# Mutating a minibinder against a bacterial nucleoid-associated protein

The target is a bacterial nucleoid-associated protein.

Target sequence: MSILDQGKMLLKAKQMQKELKNIEVEAQSGDGSITVVVNGEMHLKELTLDESFLKPENKRQLEKNIQQTISEAMSRAQAITAEKTREIMKGMNLNIPGL

Starting binder sequence: MSSSRERRRLRRRVRRAVRRIYRRLRERFKPQQQEPYLEEVRALRRRARRNAGNAEALRRVLLGAYFLLLVLEMFERRQEDNFDDVKIVIS

This is the structural model for those sequences.
């Protein structure tokens, strides 16, 4: 494998990482009590709770909604990243005749 | 160095890289999170088998495998980061 090919691969990976850092994904619980934002690097960026749900009787429901909403947001971010990875890997084959 | 020896070396490197990808997925990712990447690994393996006699094609497969390893390493580290900079909002 040529030094040029290795450099192109590393450059593509760094560009992807930069793009993923700036992609944000939002998920919301079914009752609207919880909104979560994560980025393409799977970093949790924001957790928003609706004030009207901040009562003792809602504790367990809020805990469940937080867990489920974070899980959904992370799953969506991971799907975006896998798709981006597939696209870049396809592009790496463009200069090989008959592939 | 002969093209036959180079092809054998490339095939060996591809097999090694693929084993590393499977190991990372198995050890560090939940099964549902693995599947999109497993599809790509299986595609890389098929291409390597179809192109076992083509050094340029094998180099492209190896490039794809190394890129996938870089991506998986990136996510492995991020999943272990702390949450100190998370914005928490009550609205």
């Amino acid at each position: 494998m040529s030094i040029l090919d290795q450099g192109k691969m590393l450059l593509k990976a760094k560009q992807m990482q930069k793009e993923l850092k700036n992609i944000e994904v939002e998920a919301q619980s079914g009752d609207g009590s919880i909104t979560v934002v994560v980025n393409g690097e799977m970093h949790l960026k924001e957790l928003t709770l609706d004030e009207s749900f901040l009562k003792p009787e809602n504790k367990r429901q809020l805990e469940k909604n937080i867990q489920q909403t974070i899980s959904e947001a992370m799953s969506r971010a991971q799907a975006i990243t896998a798709e981006k990875t597939r696209e870049i890997m396809k592009g790496m084959n463009l200069n090989i005749p008959g592939l | 160095m002969s093209s036959s020896r180079e092809r054998r070396r490339l095939r060996r490197r591809v097999r090694r890289a693929v084993r590393r990808i499977y190991r990372r997925l198995r050890e560090r990712f939940k099964p549902q999170q693995q599947e999109p990447y497993l599809e790509e690994v299986r595609a890389l393996r098929r291409r390597a088998r179809r192109n076992a006699g083509n050094a340029e094609a094998l180099r492209r497969v190896l490039l794809g495998a190394y890129f996938l390893l870089l991506v998986l390493e990136m996510f492995e580290r991020r999943q272990e980061d702390n949450f100190d900079d998370v914005k928490i909002v009550i609205s």

All structures and binding outcomes here are computed predictions, not measurements.

## F67L, D85E and V89A

What happens when F67L in the binder's second helix joins D85E in its loop and V89A in its strand? The trio is predicted to destabilize the complex severely. Originally, F67 nestles among target residues including M9, M16, M89 and M92, while V89 pairs with the target's strand. The variant has no reliable pose, so the cause is unclear.

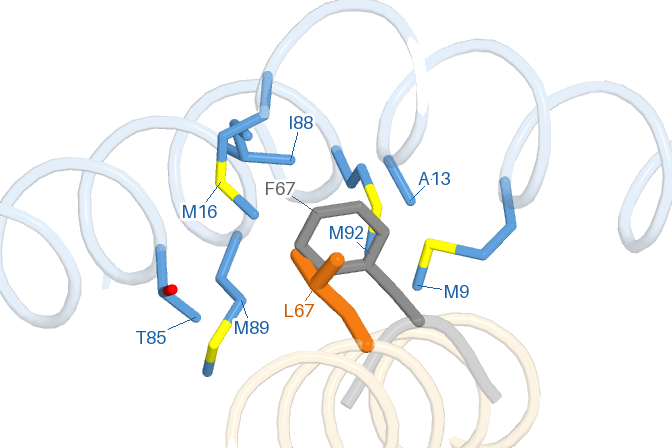
F67L near target M9, M16, M89 and M92, with the old side chain gray, the new one orange and target residues blue. These views use one predicted model apiece and draw its polar contacts as dashes; the text goes by what most predictions agree on, which may be fewer bonds.

## Y37F, N51H and S91L

How does the starting design take Y37F and N51H in its first helix, plus S91L in its strand? These are predicted to destabilize the complex. Yet F37 adds target T81, H51 settles against target L99, and L91 reaches target T48 while keeping its backbone hydrogen bonds. Binder K87 leaves target E46, but the contacts hardly explain the decline.

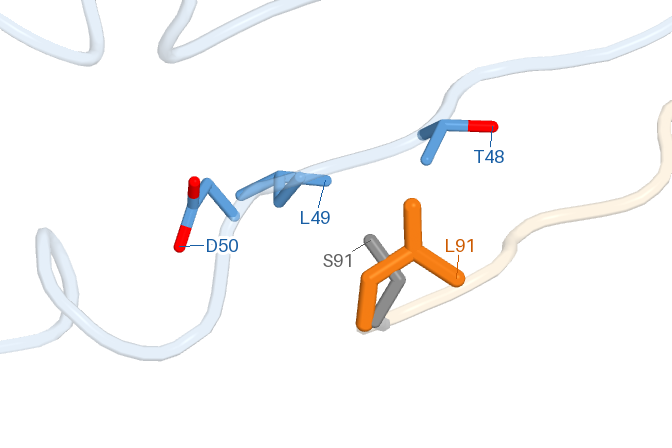
S91L beside target T48, L49 and D50.

## L68I, D81R and I90F

What about L68I, D81R and I90F, spread across helix, loop and strand? The model predicts a less stable complex. R81 loses the aspartate's hydrogen bond to target H43, and F90 only grazes target L49, whereas isoleucine lay against target E51 and L54. These losses may outweigh the new contact between I68 and target M89.

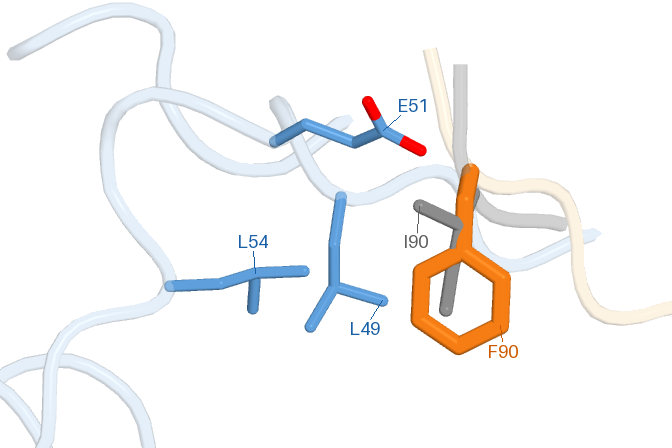
I90F with target L49, E51 and L54.

## Y37F and I90A

Does pairing Y37F with I90A help or hurt? It is predicted to destabilize the complex, and no dependable pose emerges. Alanine may be too short to replace I90 against target L54, though neither mutation is tested alone.

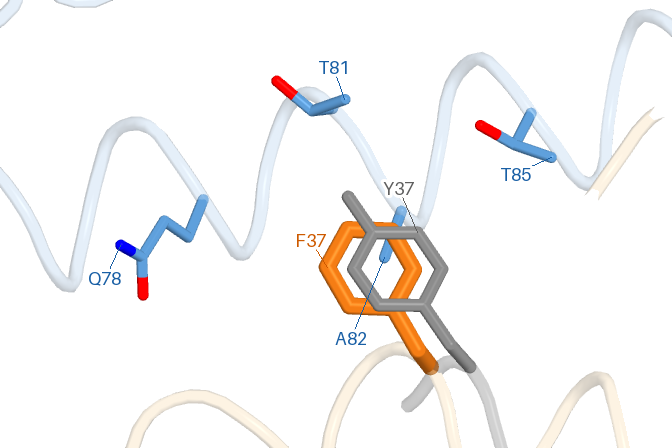
Y37F near target Q78, T81, A82 and T85.

## F75K, I88Y and I90V

What follows from F75K in the second helix, with I88Y and I90V in the strand? A large loss of stability is predicted. F75 originally rests on target E41, M42 and T81, and lysine may replace that ring poorly. Without a trustworthy pose, this remains a guess.

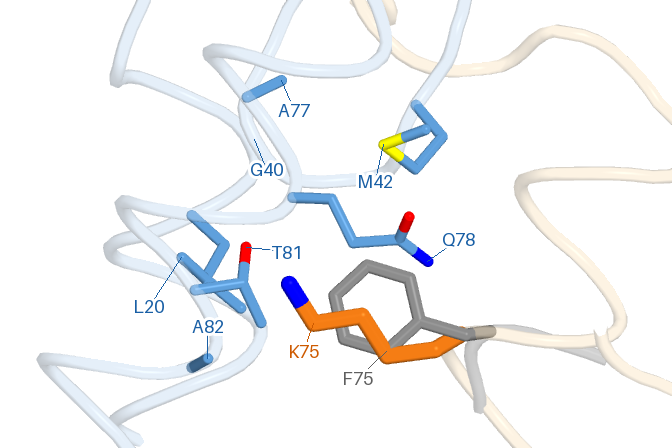
F75K, with the variant overlaid on the earlier pose, near target L20, M42 and T81.

## M74I and I90L

How do two hydrophobic swaps, M74I and I90L, fare? They are predicted to destabilize the complex. I74 still meets target Q17, but L90 gives up target E51 and merely brushes target L54, suggesting that side-chain shape matters here. The starting sequence remains the working design.

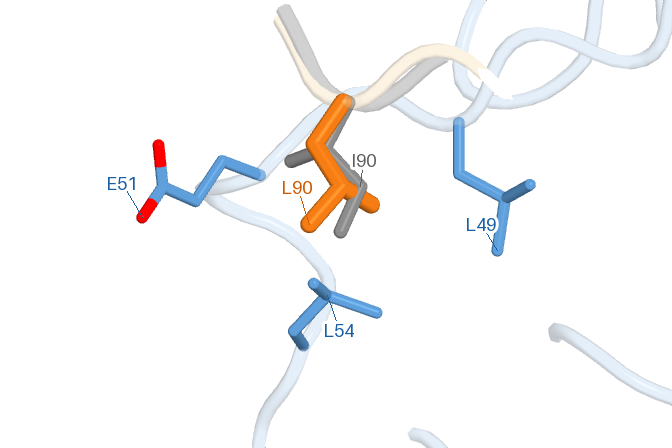
I90L beside target L49, E51 and L54.

## L62A, F67L and I90Y

What if L62A and F67L in the second helix accompany I90Y? This combination is predicted to stabilize the complex greatly, and it becomes the working design.

Y90 spans target L49, E51 and L54. The smaller L67 keeps target M9, K12, A13 and M92, while position 62 stays marginal. The binder shifts: its first helix loses contacts with target Q78, A82 and R86, and its L10 gains target L54, K55 and P56. The new seating may explain the gain, but F67L also appeared in a destabilizing variant, so its partners probably matter.

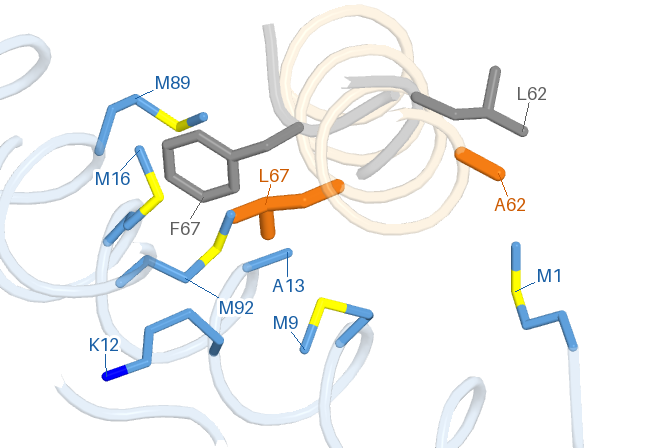
F67L and L62A with target M1, M9, A13 and M92.

## R59E, L63A and F75Q

How does the new working design respond to R59E, L63A and F75Q in its second helix? Predicted stability is about the same, and they are not kept. E59 forfeits a salt bridge to target D5, and A63 retains only glancing contacts, so the old interactions seem dispensable. Position 75 now has no lasting target contact with either side chain.

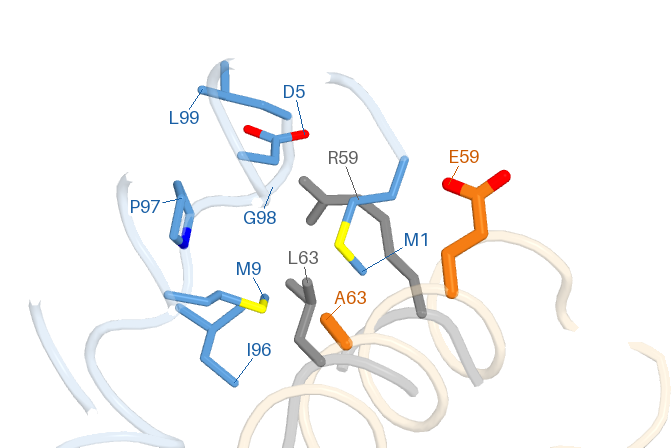
L63A and R59E near target M1, D5, M9 and L99.

## E6A, L10I and A17T

What do E6A, L10I and A17T do in the first helix? They are predicted to leave stability essentially unchanged, so the working design stands. I10 holds target L54 but releases K55 and P56, and T17 meets target E63 as alanine did. A new contact between binder L25 and target Q67 may compensate.

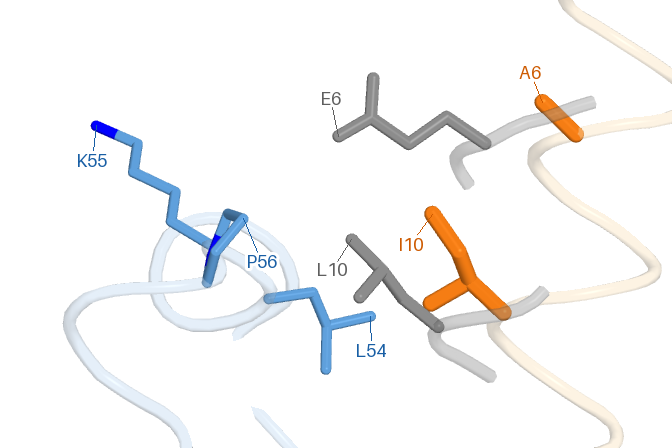
L10I and E6A beside target L54, K55 and P56.

## R13E, L67F and S91A

What happens when L67F restores the original ring, alongside R13E and S91A? The variant is predicted to destabilize the complex. The pose shifts, restoring the first helix's old contacts and pulling binder L10 off target L54, K55 and P56. E13 trades target K59 for M1, while A91 keeps its backbone pairing. The bulkier F67 may favor the earlier seating.

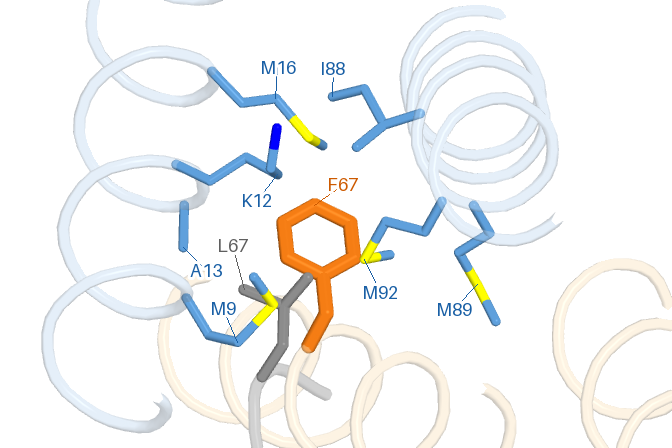
L67F among target K12, A13, I88, M89 and M92.

## A62K and L70I

Do A62K and L70I in the second helix matter? Little change in stability is predicted, and neither is retained. K62 only skims target M1, as alanine did. I70 preserves leucine's contacts with target M9 and L10 and adds A13, to no evident benefit.

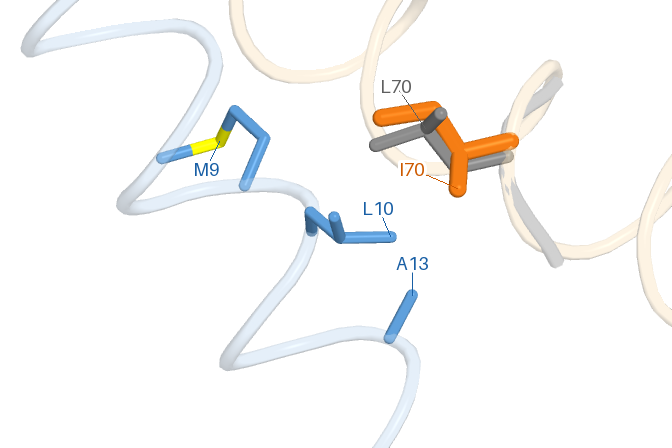
L70I with target M9, L10 and A13.

## A17S and F29Y

What comes of adding hydroxyl groups through A17S and F29Y? The predicted effect is neutral, so both are set aside. S17 now hydrogen-bonds to target E63 and Y29 to target S71, while binder L67 loses target M9. New hydrogen bonds often just replace bonds to water, which may apply here.

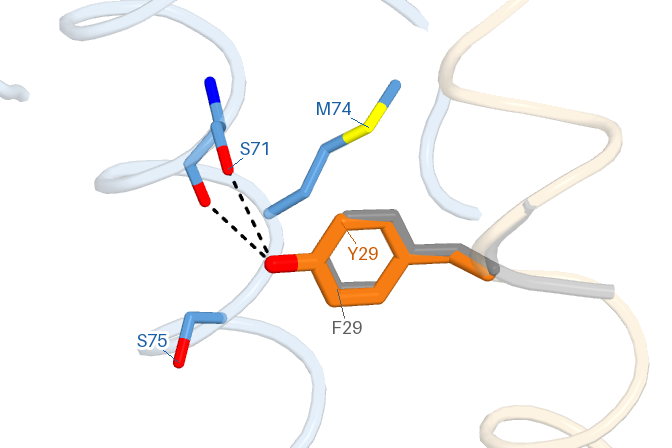
F29Y beside target S71, M74 and S75.

## R28L and E56Y

How about R28L and E56Y, one in each helix? The complex is predicted to be about as stable as before, and the working design stays. Position 28 makes no persistent target contact either way, and Y56 loses only a faint touch on target L99.

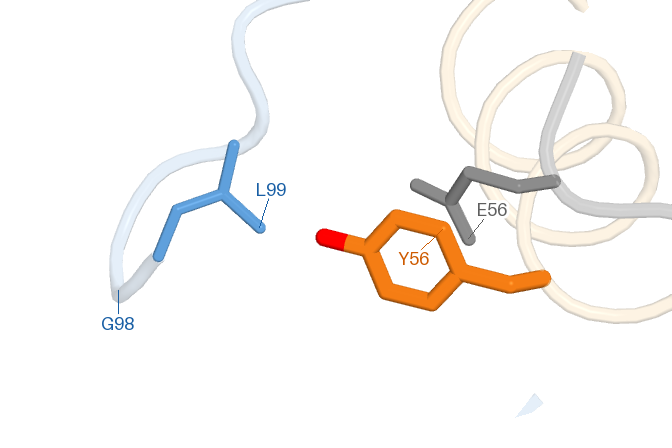
E56Y near target G98 and L99.

## L67F and Y90K

What does L67F do when paired with Y90K? Together they are predicted to destabilize the complex sharply. K90 abandons the tyrosine's contacts with target L49, E51 and L54, and binder L10 again leaves its patch. Both L67F variants shift the same way, implicating the ring in the pose; losing tyrosine may explain the steeper fall.

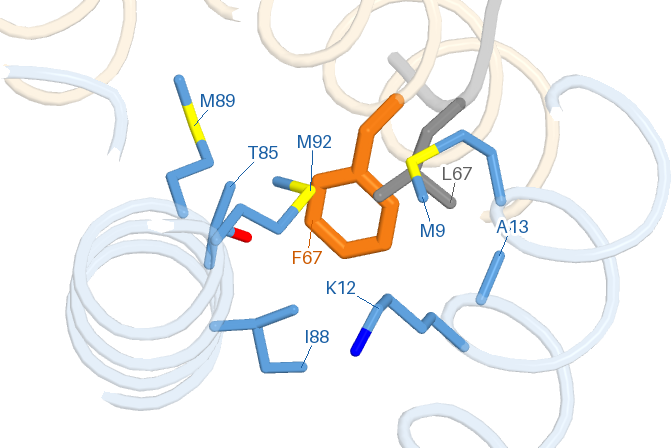
L67F with target M9, K12, T85, M89 and M92.

## L70S and R77E

Where do L70S in the second helix and R77E in the following loop lead? They are predicted to stabilize the complex and join the working design.

Position 70 releases target M9 and L10, and its backbone hydrogen-bonds to target Q17. E77, replacing an arginine with no stable contact, sits near the similarly charged target E41, normally a penalty. The pose shifts again, bringing binder L25 onto target Q67 and binder F29 onto target M42 and S71. This repacking may supply the gain, though neither mutation is isolated.

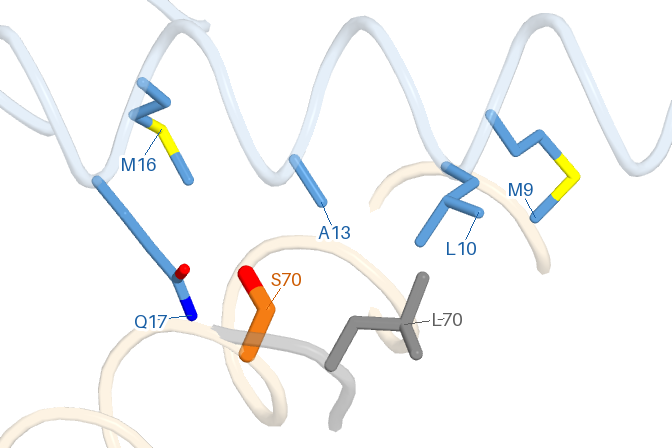
L70S near target M9, L10, A13 and Q17.

## F29V and D85W

What is the effect of F29V in the first helix with D85W in the loop? The pair is predicted to destabilize the complex drastically. F29 had covered target M42, S71, M74 and S75; in a different pose, valine just grazes target Q78. Position 85 contributes little contact before or after, making the lost ring the likelier cause.

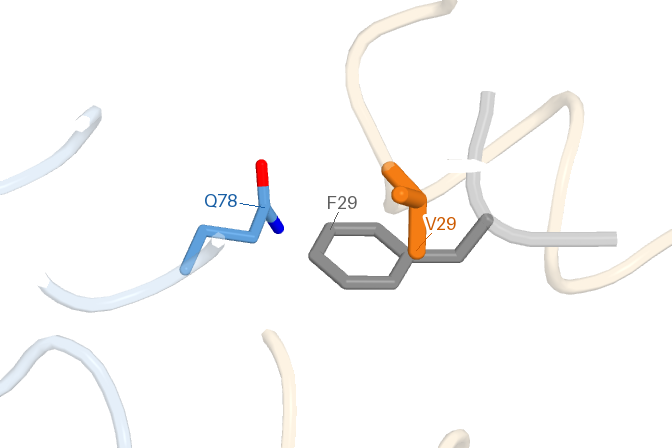
F29V near target Q78, with the old binder overlaid on the new pose.

## L10Y, A17P and R60M

How do L10Y, A17P and R60M play out across the two helices? They are predicted to destabilize the complex and are dropped. Y10 gains a hydrogen bond to the backbone of target K55, but M60 loses arginine's bond to the backbone of target N93, and binder E40 leaves target G98 and L99. P17 still touches target E63, though proline may strain the helix.

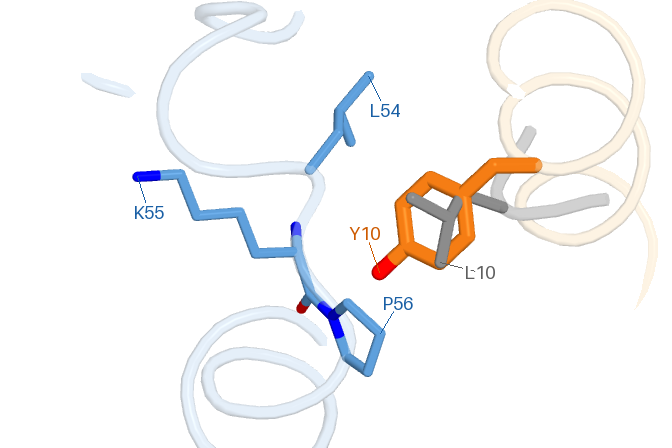
L10Y beside target L54, K55 and P56.

## What this target wants

The best design carries L62A, F67L, L70S, R77E and I90Y, and is predicted to form a far more stable complex than the start.

Final binder sequence: MSSSRERRRLRRRVRRAVRRIYRRLRERFKPQQQEPYLEEVRALRRRARRNAGNAEALRRVALGAYLLLSVLEMFEERQEDNFDDVKIVYS

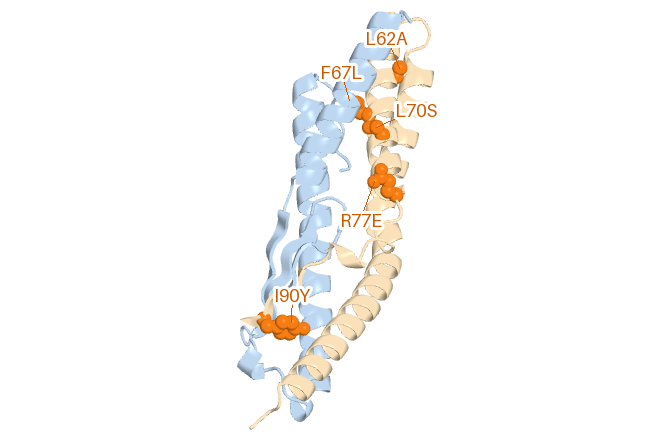
The whole final complex, with the target pale blue, the binder pale orange and the mutated side chains as orange spheres.

The predictions favor a binder strand whose backbone at K87, V89 and S91 pairs with target K45, L47, L49 and E51. Tyrosine appears to suit binder position 90, covering target L49, E51 and L54; every other replacement there appears in a destabilizing variant.

In the first helix, they favor leucine or isoleucine at 10 against target L54, and an aromatic ring at 29 over target M74 and S75. Binder I21, Y22 and L25 add packing, while R11 and R20 form salt bridges with target E51 and E63, though these residues go untested.

In the second helix, the favored combination has leucine at 67 near target A13 and M92, serine at 70, and arginine at 60 reaching the backbone of target N93.

Since all mutations come in groups, the cautions are tentative: avoid restoring F67 alongside Y90, shrinking F29, placing lysine at 90 or putting proline in the first helix. Extra contacts alone often bring no predicted gain, and both improvements coincide with a shift in how the whole binder sits.